Mutating a Minibinder Against a Chloroflexota AAA ATPase

The target was an AAA family ATPase from Chloroflexota, possibly a single domain of the full protein.

Target sequence: MTKFASEVKRAYLLTGRPGSGKTTLLREVISRTGLKAGGFYTEEIRVQGIRQGFKIITLDGNSAILAHVDLRSSYRVSKYGVDLSELEQVAIPAIRQAIRWCDLIVIDEIGKMELILLSFRKVVEEAIESGKPVLGTIMLKPHPWADELKRHPAVRVILVNRDNHVQVAHQVSEWLKSWNG

The starting design was a helical minibinder of 68 residues.

Starting sequence: SLIEELIKLGNENGVDTFDVNRVYESVLGKENEEALKEFIELIERAKSEGMSEDEIEREIEKLIKKFQ

Here is the predicted structure of the unmutated complex.
Amino acid sequence: MTKFASEVKRAYLLTGRPGSGKTTLLREVISRTGLKAGGFYTEEIRVQGIRQGFKIITLDGNSAILAHVDLRSSYRVSKYGVDLSELEQVAIPAIRQAIRWCDLIVIDEIGKMELILLSFRKVVEEAIESGKPVLGTIMLKPHPWADELKRHPAVRVILVNRDNHVQVAHQVSEWLKSWNG
Amino acid sequence: SLIEELIKLGNENGVDTFDVNRVYESVLGKENEEALKEFIELIERAKSEGMSEDEIEREIEKLIKKFQ
């Protein structure tokens, strides 16, 4: 009994270089599942084709600016100021509501900006321990906390690139079907 | 606090909060004074040498590997 419990994957985390299509793949798979999904995605903010920042979009339709070139903050990632209050007030509650009320918890992205906030790390751990499937994305670059998460026995990390998009979408879809029944 | 002071110093010298946090958590949270001194020198060098984001990343990875 106990020797097989640690082999059950409760979280699938997609990783890959920027522009590899991780968020697109994740949204495609979620749109086809029968599971009620909650949580959040990130989207780029572009002005005349030039990336200016990122926003949080919850699966129930709320949004907030996560980071922007014009945002004044003591927290910065690359050229963007980061608004940690939006993670705290929008992203984290969306995850907690998914833990309570949804069948599938979506976290896009466990990344450079999100990991500044320790309460975000805590809610990711809560989601993985919830007993519900977690589908998300995780940064490729090394980070001590993210690297430990990638090694978690309940976590499967899948590299996404332009050559394997269809295969990964199928693999994730089959995994989600196992939760339906 | 030390992490807040380092974040402020990093912002002034082009080393972002992600990089400061990951150094702090990897090596500095264990009260390693040599690592702290080398990291402060790296932050200041980043500005004085005009280091790119990629150059800063490589130097940070070297520092973490040296002291972990």
């Amino acid at each position: 009994m106990t020797k097989f419990a640690s082999e059950v994957k409760r979280a699938y985390l997609l990783t890959g270089r920027p522009g590899s299509g991780k968020t697109t793949l994740l949204r495609e798979v979620i749109s086809r599942t029968g599971l009620k999904a909650g949580g959040f995605y990130t989207e780029e903010i572009r002005v005349q084709g030039i990336r200016q920042g990122f926003k949080i979009i919850t699966l129930d339709g709320n949004s907030a600016i996560l980071a922007h070139v014009d945002l004044r903050s003591s927290y910065r990632v690359s050229k963007y100021g980061v608004d940690l209050s939006e993670l705290e007030q929008v992203a984290i509650p969306a995850i907690r509501q998914a833990i309570r009320w949804c069948d599938l918890i979506v976290i896009d992205e466990i990344g450079k900006m999100e990991l500044i906030l320790l309460s975000f790390r805590k809610v990711v751990e809560e989601a993985i321990e919830s007993g519900k499937p977690v589908l998300g994305t995780i940064m490729l670059k090394p980070h001590p906390w993210a690297d430990e998460l990638k090694r978690h026995p309940a976590v499967r990390v899948i590299l996404v690139n332009r050559d394997n998009h269809v295969q990964v979408a199928h693999q994730v879809s089959e995994w989600l079907k196992s939760w339906n029944g | 606090s030390l992490i807040e002071e380092l974040i402020k110093l990093g912002n002034e010298n082009g080393v972002d909060t992600f990089d400061v946090n990951r150094v702090y958590e990897s090596v500095l949270g264990k009260e390693n004074e040599e690592a702290l001194k080398e990291f402060i020198e790296l932050i200041e060098r980043a500005k004085s040498e005009g280091m790119s984001e990629d150059e800063i990343e490589r130097e940070i990875e070297k520092l973490i590997k040296k002291f972990q």

The site on the target comprised a strand (Y75, R76, V77) with its flanking loop residues S74 and S78, the loop residues K112, M139, K141, P142 and H143, and the helical residues I116, R121, P144 and W145. All structures and mutational effects described here came from computation, and none was measured in an experiment. Each mutant was made from, and compared with, the best design so far, called the parent sequence. Mutations always refer to the binder.

The mutant D16N/F18Y was strongly disfavored by the calculation. In the parent, binder loop residue D16 lay against target V77 and hydrogen bonded to the backbone of S78, while F18, in the second helix, rested on target K112, M139 and H143. The mutant could not be placed reliably on the target. It had lost a charge at one position and gained a hydroxyl at the other, and the two effects could not be separated.

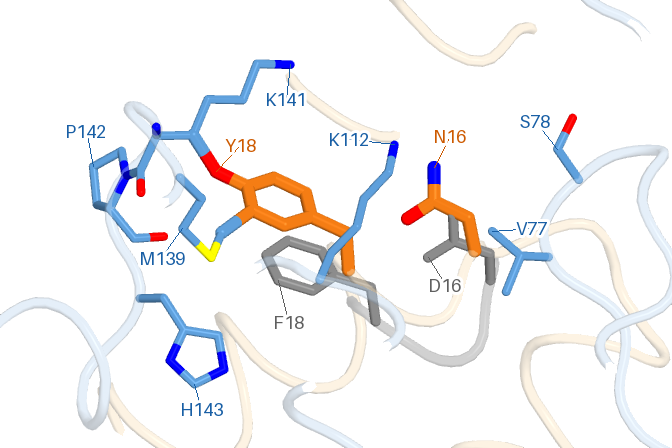
F18Y and D16N near target V77, S78, K112, M139 and H143, with old side chains in gray, new ones in orange and target residues in blue. The close-ups each come from a single predicted structure, whose polar contacts are dashed; the discussion ignores those that don't recur across predictions.

The calculation also strongly disfavored I7V/E25Q. I7, in the binder's first helix, had only grazed target S74 and Y75, whereas E25, in the second, formed a salt bridge with target R121. No dependable complex emerged. Glutamine resembles glutamate in size but lacks its charge, so loss of the ion pair was a plausible cause, although the smaller valine may have contributed.

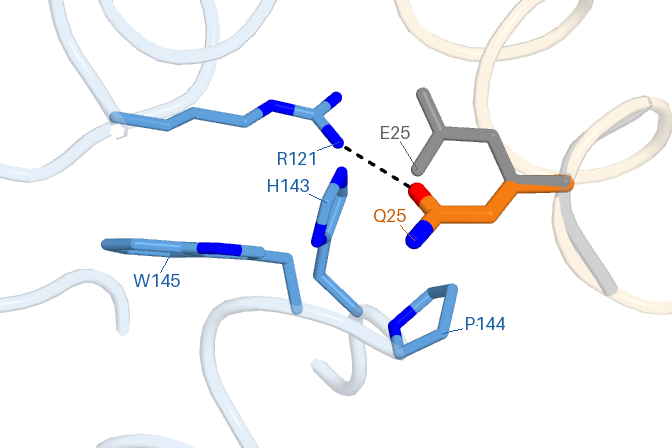
E25Q beside target R121, H143, P144 and W145.

T17I/E53H was heavily disfavored. Binder T17, in the second helix, had touched target Y75 and I116 and hydrogen bonded to the R76 backbone, including through its own main chain. E53, in the fourth helix, had hydrogen bonded to target S78. The mutant's position was uncertain. Isoleucine keeps threonine's branching but has no hydroxyl, which might matter at a strand edge, but histidine also altered a polar contact.

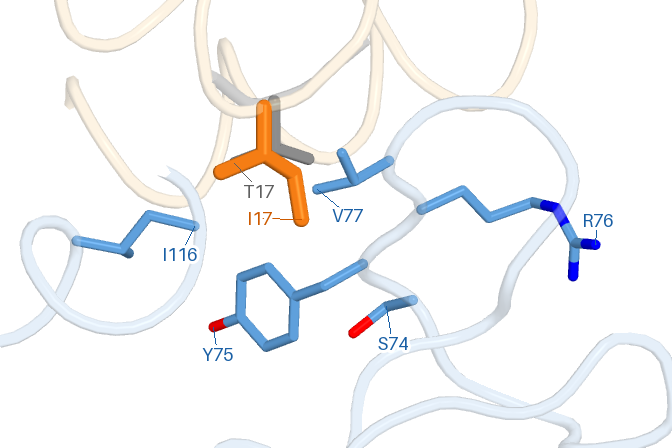
T17I beside target S74, Y75, R76, V77 and I116.

D16Y/E25D was disfavored by a wide margin and gave no trustworthy binding mode. It put a large ring where binder D16 had met the target's S78 backbone, and it shortened the acid that paired with target R121. Either change could have disturbed the fit.

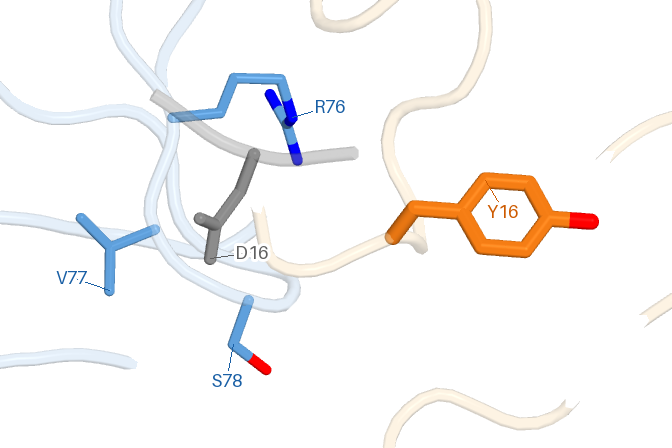
D16Y laid onto the earlier design's pose, near target R76, V77 and S78.

The single mutation E57Q was disfavored by the calculation. Binder E57, in the fourth helix, had lain along target K141 and formed a salt bridge with it, but glutamine made only marginal contact. Since the side chains are similar in size, the negative charge was probably what mattered.

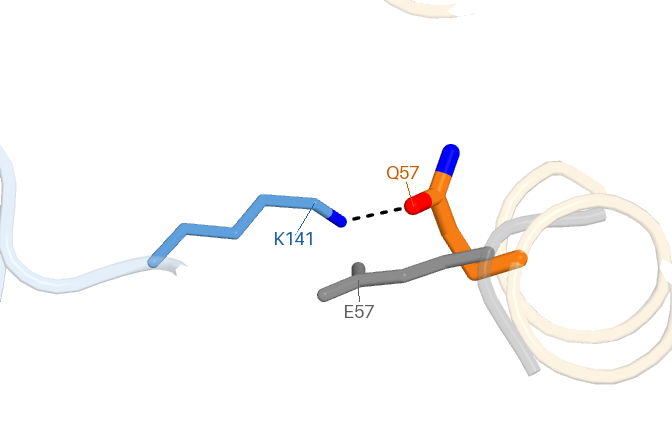
E57Q beside target K141.

D16T, also made alone, was strongly disfavored. The aspartate's contacts with target V77 and S78 gave way to an uncertain complex, showing that a change at this position was enough to upset the prediction. A carboxylate is a good acceptor for backbone NH groups, and neutral, branched threonine may have been a poor substitute.

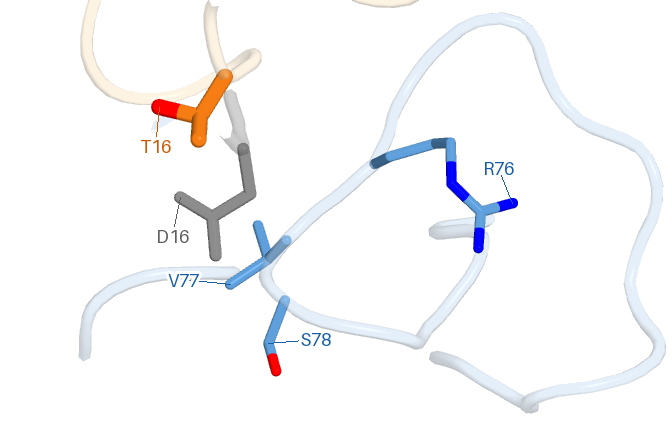
D16T beside target R76, V77 and S78.

R22Y was favored by the calculation. Arginine, in the binder's second helix, had merely brushed target P142, H143 and P144, whereas tyrosine settled against all three. Aromatic rings stack well on proline, and this ring probably covered the patch better than a flexible, charged chain. The mutant became the parent sequence.

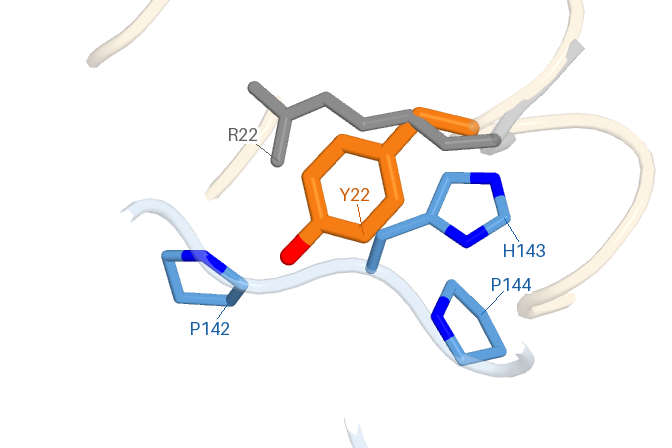
R22Y beside target P142, H143 and P144.

The calculation weighed heavily against F18W/E25P, which had no well-defined position on the target. Tryptophan may have been too bulky for the space binder F18 occupied by target K112, M139 and H143. Proline, meanwhile, removed the acid facing target R121 and tends to disrupt helices. Neither could be singled out.

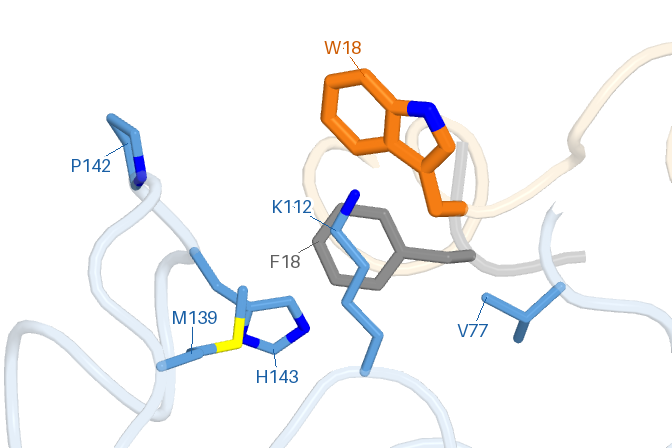
F18W laid onto the earlier design's pose, near target K112, M139, P142 and H143.

F18Y/D19N was favored. Binder Y18 stayed against target K112 and M139 and exchanged the H143 contact for a hydrogen bond to the P142 backbone. Neither aspartate nor asparagine at binder position 19 touched the target consistently. Elsewhere, binder I7 gained contact with Y75 and E25 with P144, while T17 left Y75 and E53 lost its hydrogen bond to S78. The new bond from Y18 was an attractive explanation, though D19N may have helped. The result also cast suspicion on D16N in the first mutant, albeit in a different background. Both mutations joined R22Y in the parent sequence.

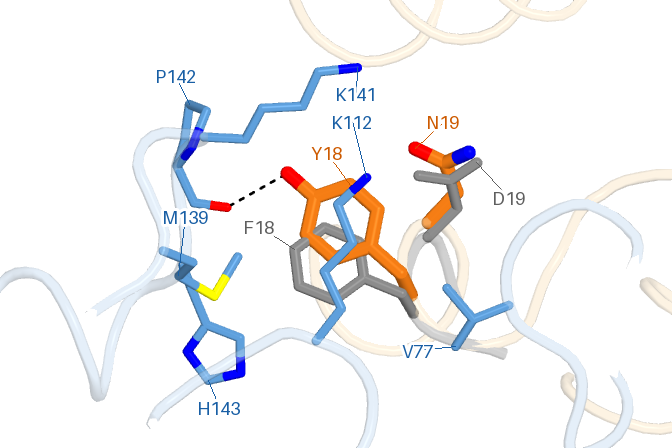
F18Y and D19N, shown with target K112, M139, P142 and H143.

E31G/L36A was essentially neutral in the calculation. These binder positions, in a loop and the third helix respectively, had no persistent target contact before or after mutation, consistent with the lack of effect. The parent sequence was retained.

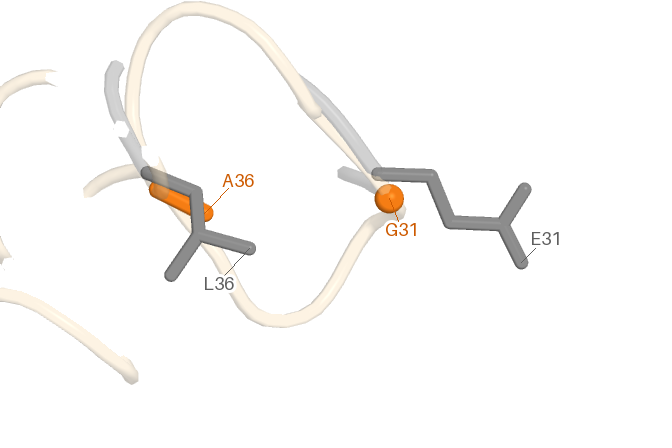
E31G and L36A, with no target residue close enough to be drawn.

Y18E/E25W was strongly disfavored, and its complex could not be modelled with confidence. Glutamate removed the binder ring that had met target K112, M139 and P142, while tryptophan removed the charge paired with target R121. The mutant thus gave up both a nonpolar contact and an ion pair.

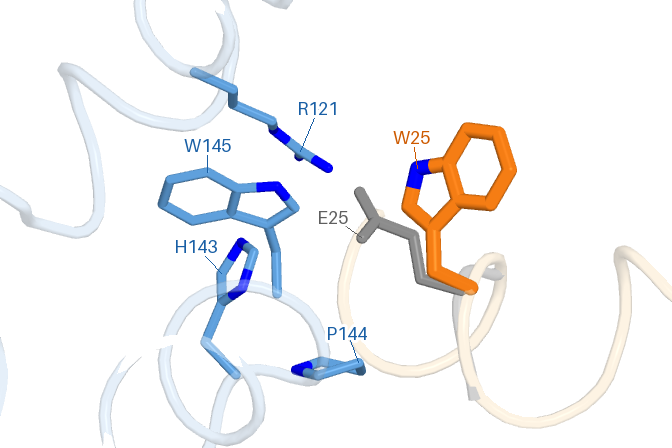
E25W laid onto the earlier design's pose, near target R121, H143, P144 and W145.

For Y18F/K30L, the calculation was sharply unfavorable. The restored phenylalanine contacted target K112, M139 and H143 but could not hydrogen bond to P142, and binder T17 returned to Y75. Position 30, in the binder's second helix, stayed clear of the target. This supported a role for the tyrosine hydroxyl, although an indirect effect of K30L was not excluded.

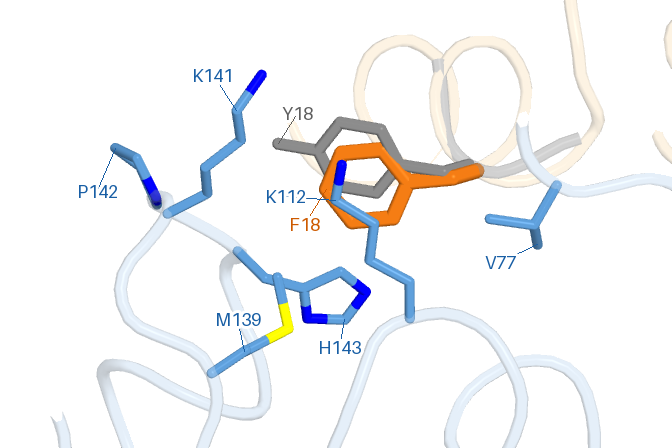
Y18F beside target K112, M139, P142 and H143.

T17N alone was strongly disfavored. Binder T17 had joined hydrogen bonding at the target's R76 backbone with contact to I116, and asparagine left the binding mode unresolved. Taken with the earlier isoleucine mutant, this suggested that the position needed threonine's compact combination of hydroxyl and methyl groups.

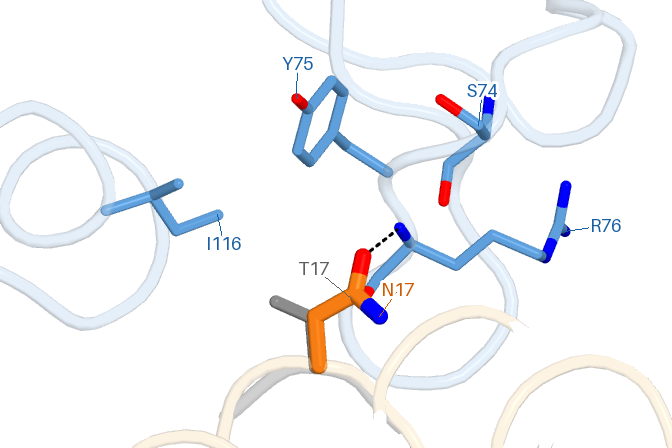
T17N beside target S74, Y75, R76 and I116.

The calculation strongly disfavored E25D/E57Q. Binder D25 preserved both the salt bridge to target R121 and the contact with P144, but Q57 again lost the ion pair with target K141. That loss probably accounted for part of the penalty, and the contacts did not reveal whether the shorter acid added to it.

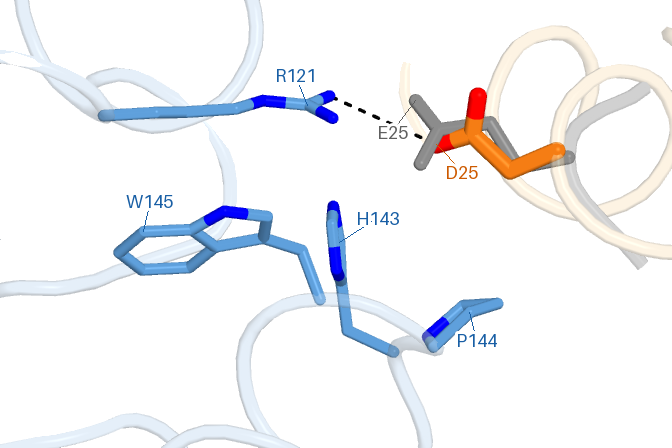
E25D beside target R121, H143, P144 and W145.

I7T/E25F was likewise heavily disfavored. Binder T7 still touched target Y75. F25 leaned on target R121 but lost the salt bridge and the P144 contact. A ring apparently could not replace the charge, though the more polar residue at position 7 may have shared the blame.

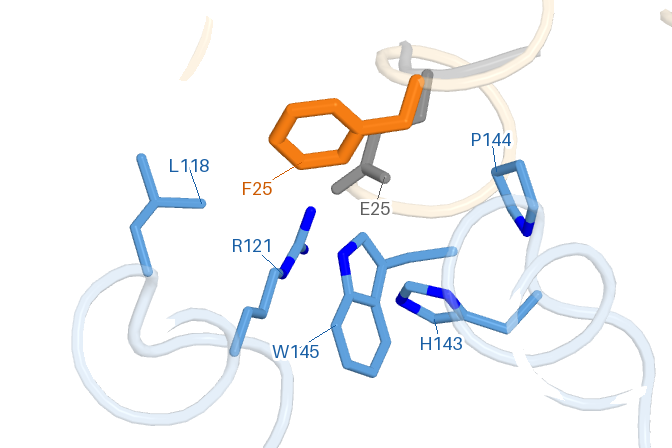
E25F beside target L118, R121, P144 and W145.

S26T/E53A was strongly disfavored by the calculation. Serine and threonine at position 26, in the binder's second helix, both just skimmed target P144, and alanine removed only the faint contact of binder E53 with target S78. These small differences did not explain so large a penalty.

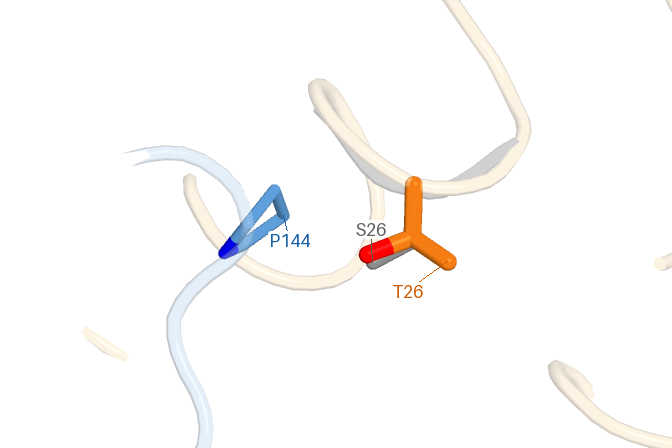
S26T beside target P144.

The best design overall was therefore F18Y/D19N/R22Y. The calculation strongly favored it over the starting design, and its interface was predicted with confidence.

Final sequence: SLIEELIKLGNENGVDTYNVNYVYESVLGKENEEALKEFIELIERAKSEGMSEDEIEREIEKLIKKFQ

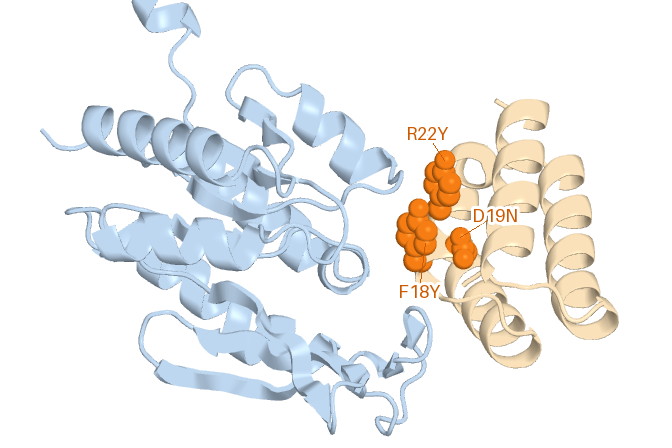
The final complex, with the target in pale blue, the binder in pale orange and the side chains that differ from the start as orange spheres.

Along the target's strand, the predictions favored keeping binder D16 at V77 and the S78 backbone, and T17 at the R76 backbone and I116. Binder I7 against Y75 and N11 at S74 and R76 completed this side, though I7 was never mutated alone and N11 was untested. At the neighboring patch they favored two tyrosines: Y18, alongside N19, to rest on target K112 and M139 and hydrogen bond to P142, and Y22 to cover P142 and P144. They also favored acids opposite the target's basic residues, with E25 facing R121 and E57 facing K141. The changes to avoid, by these predictions, were replacing D16 or T17, neutralizing either glutamate and, on the weaker evidence of double mutants, exchanging Y18 or trimming E53.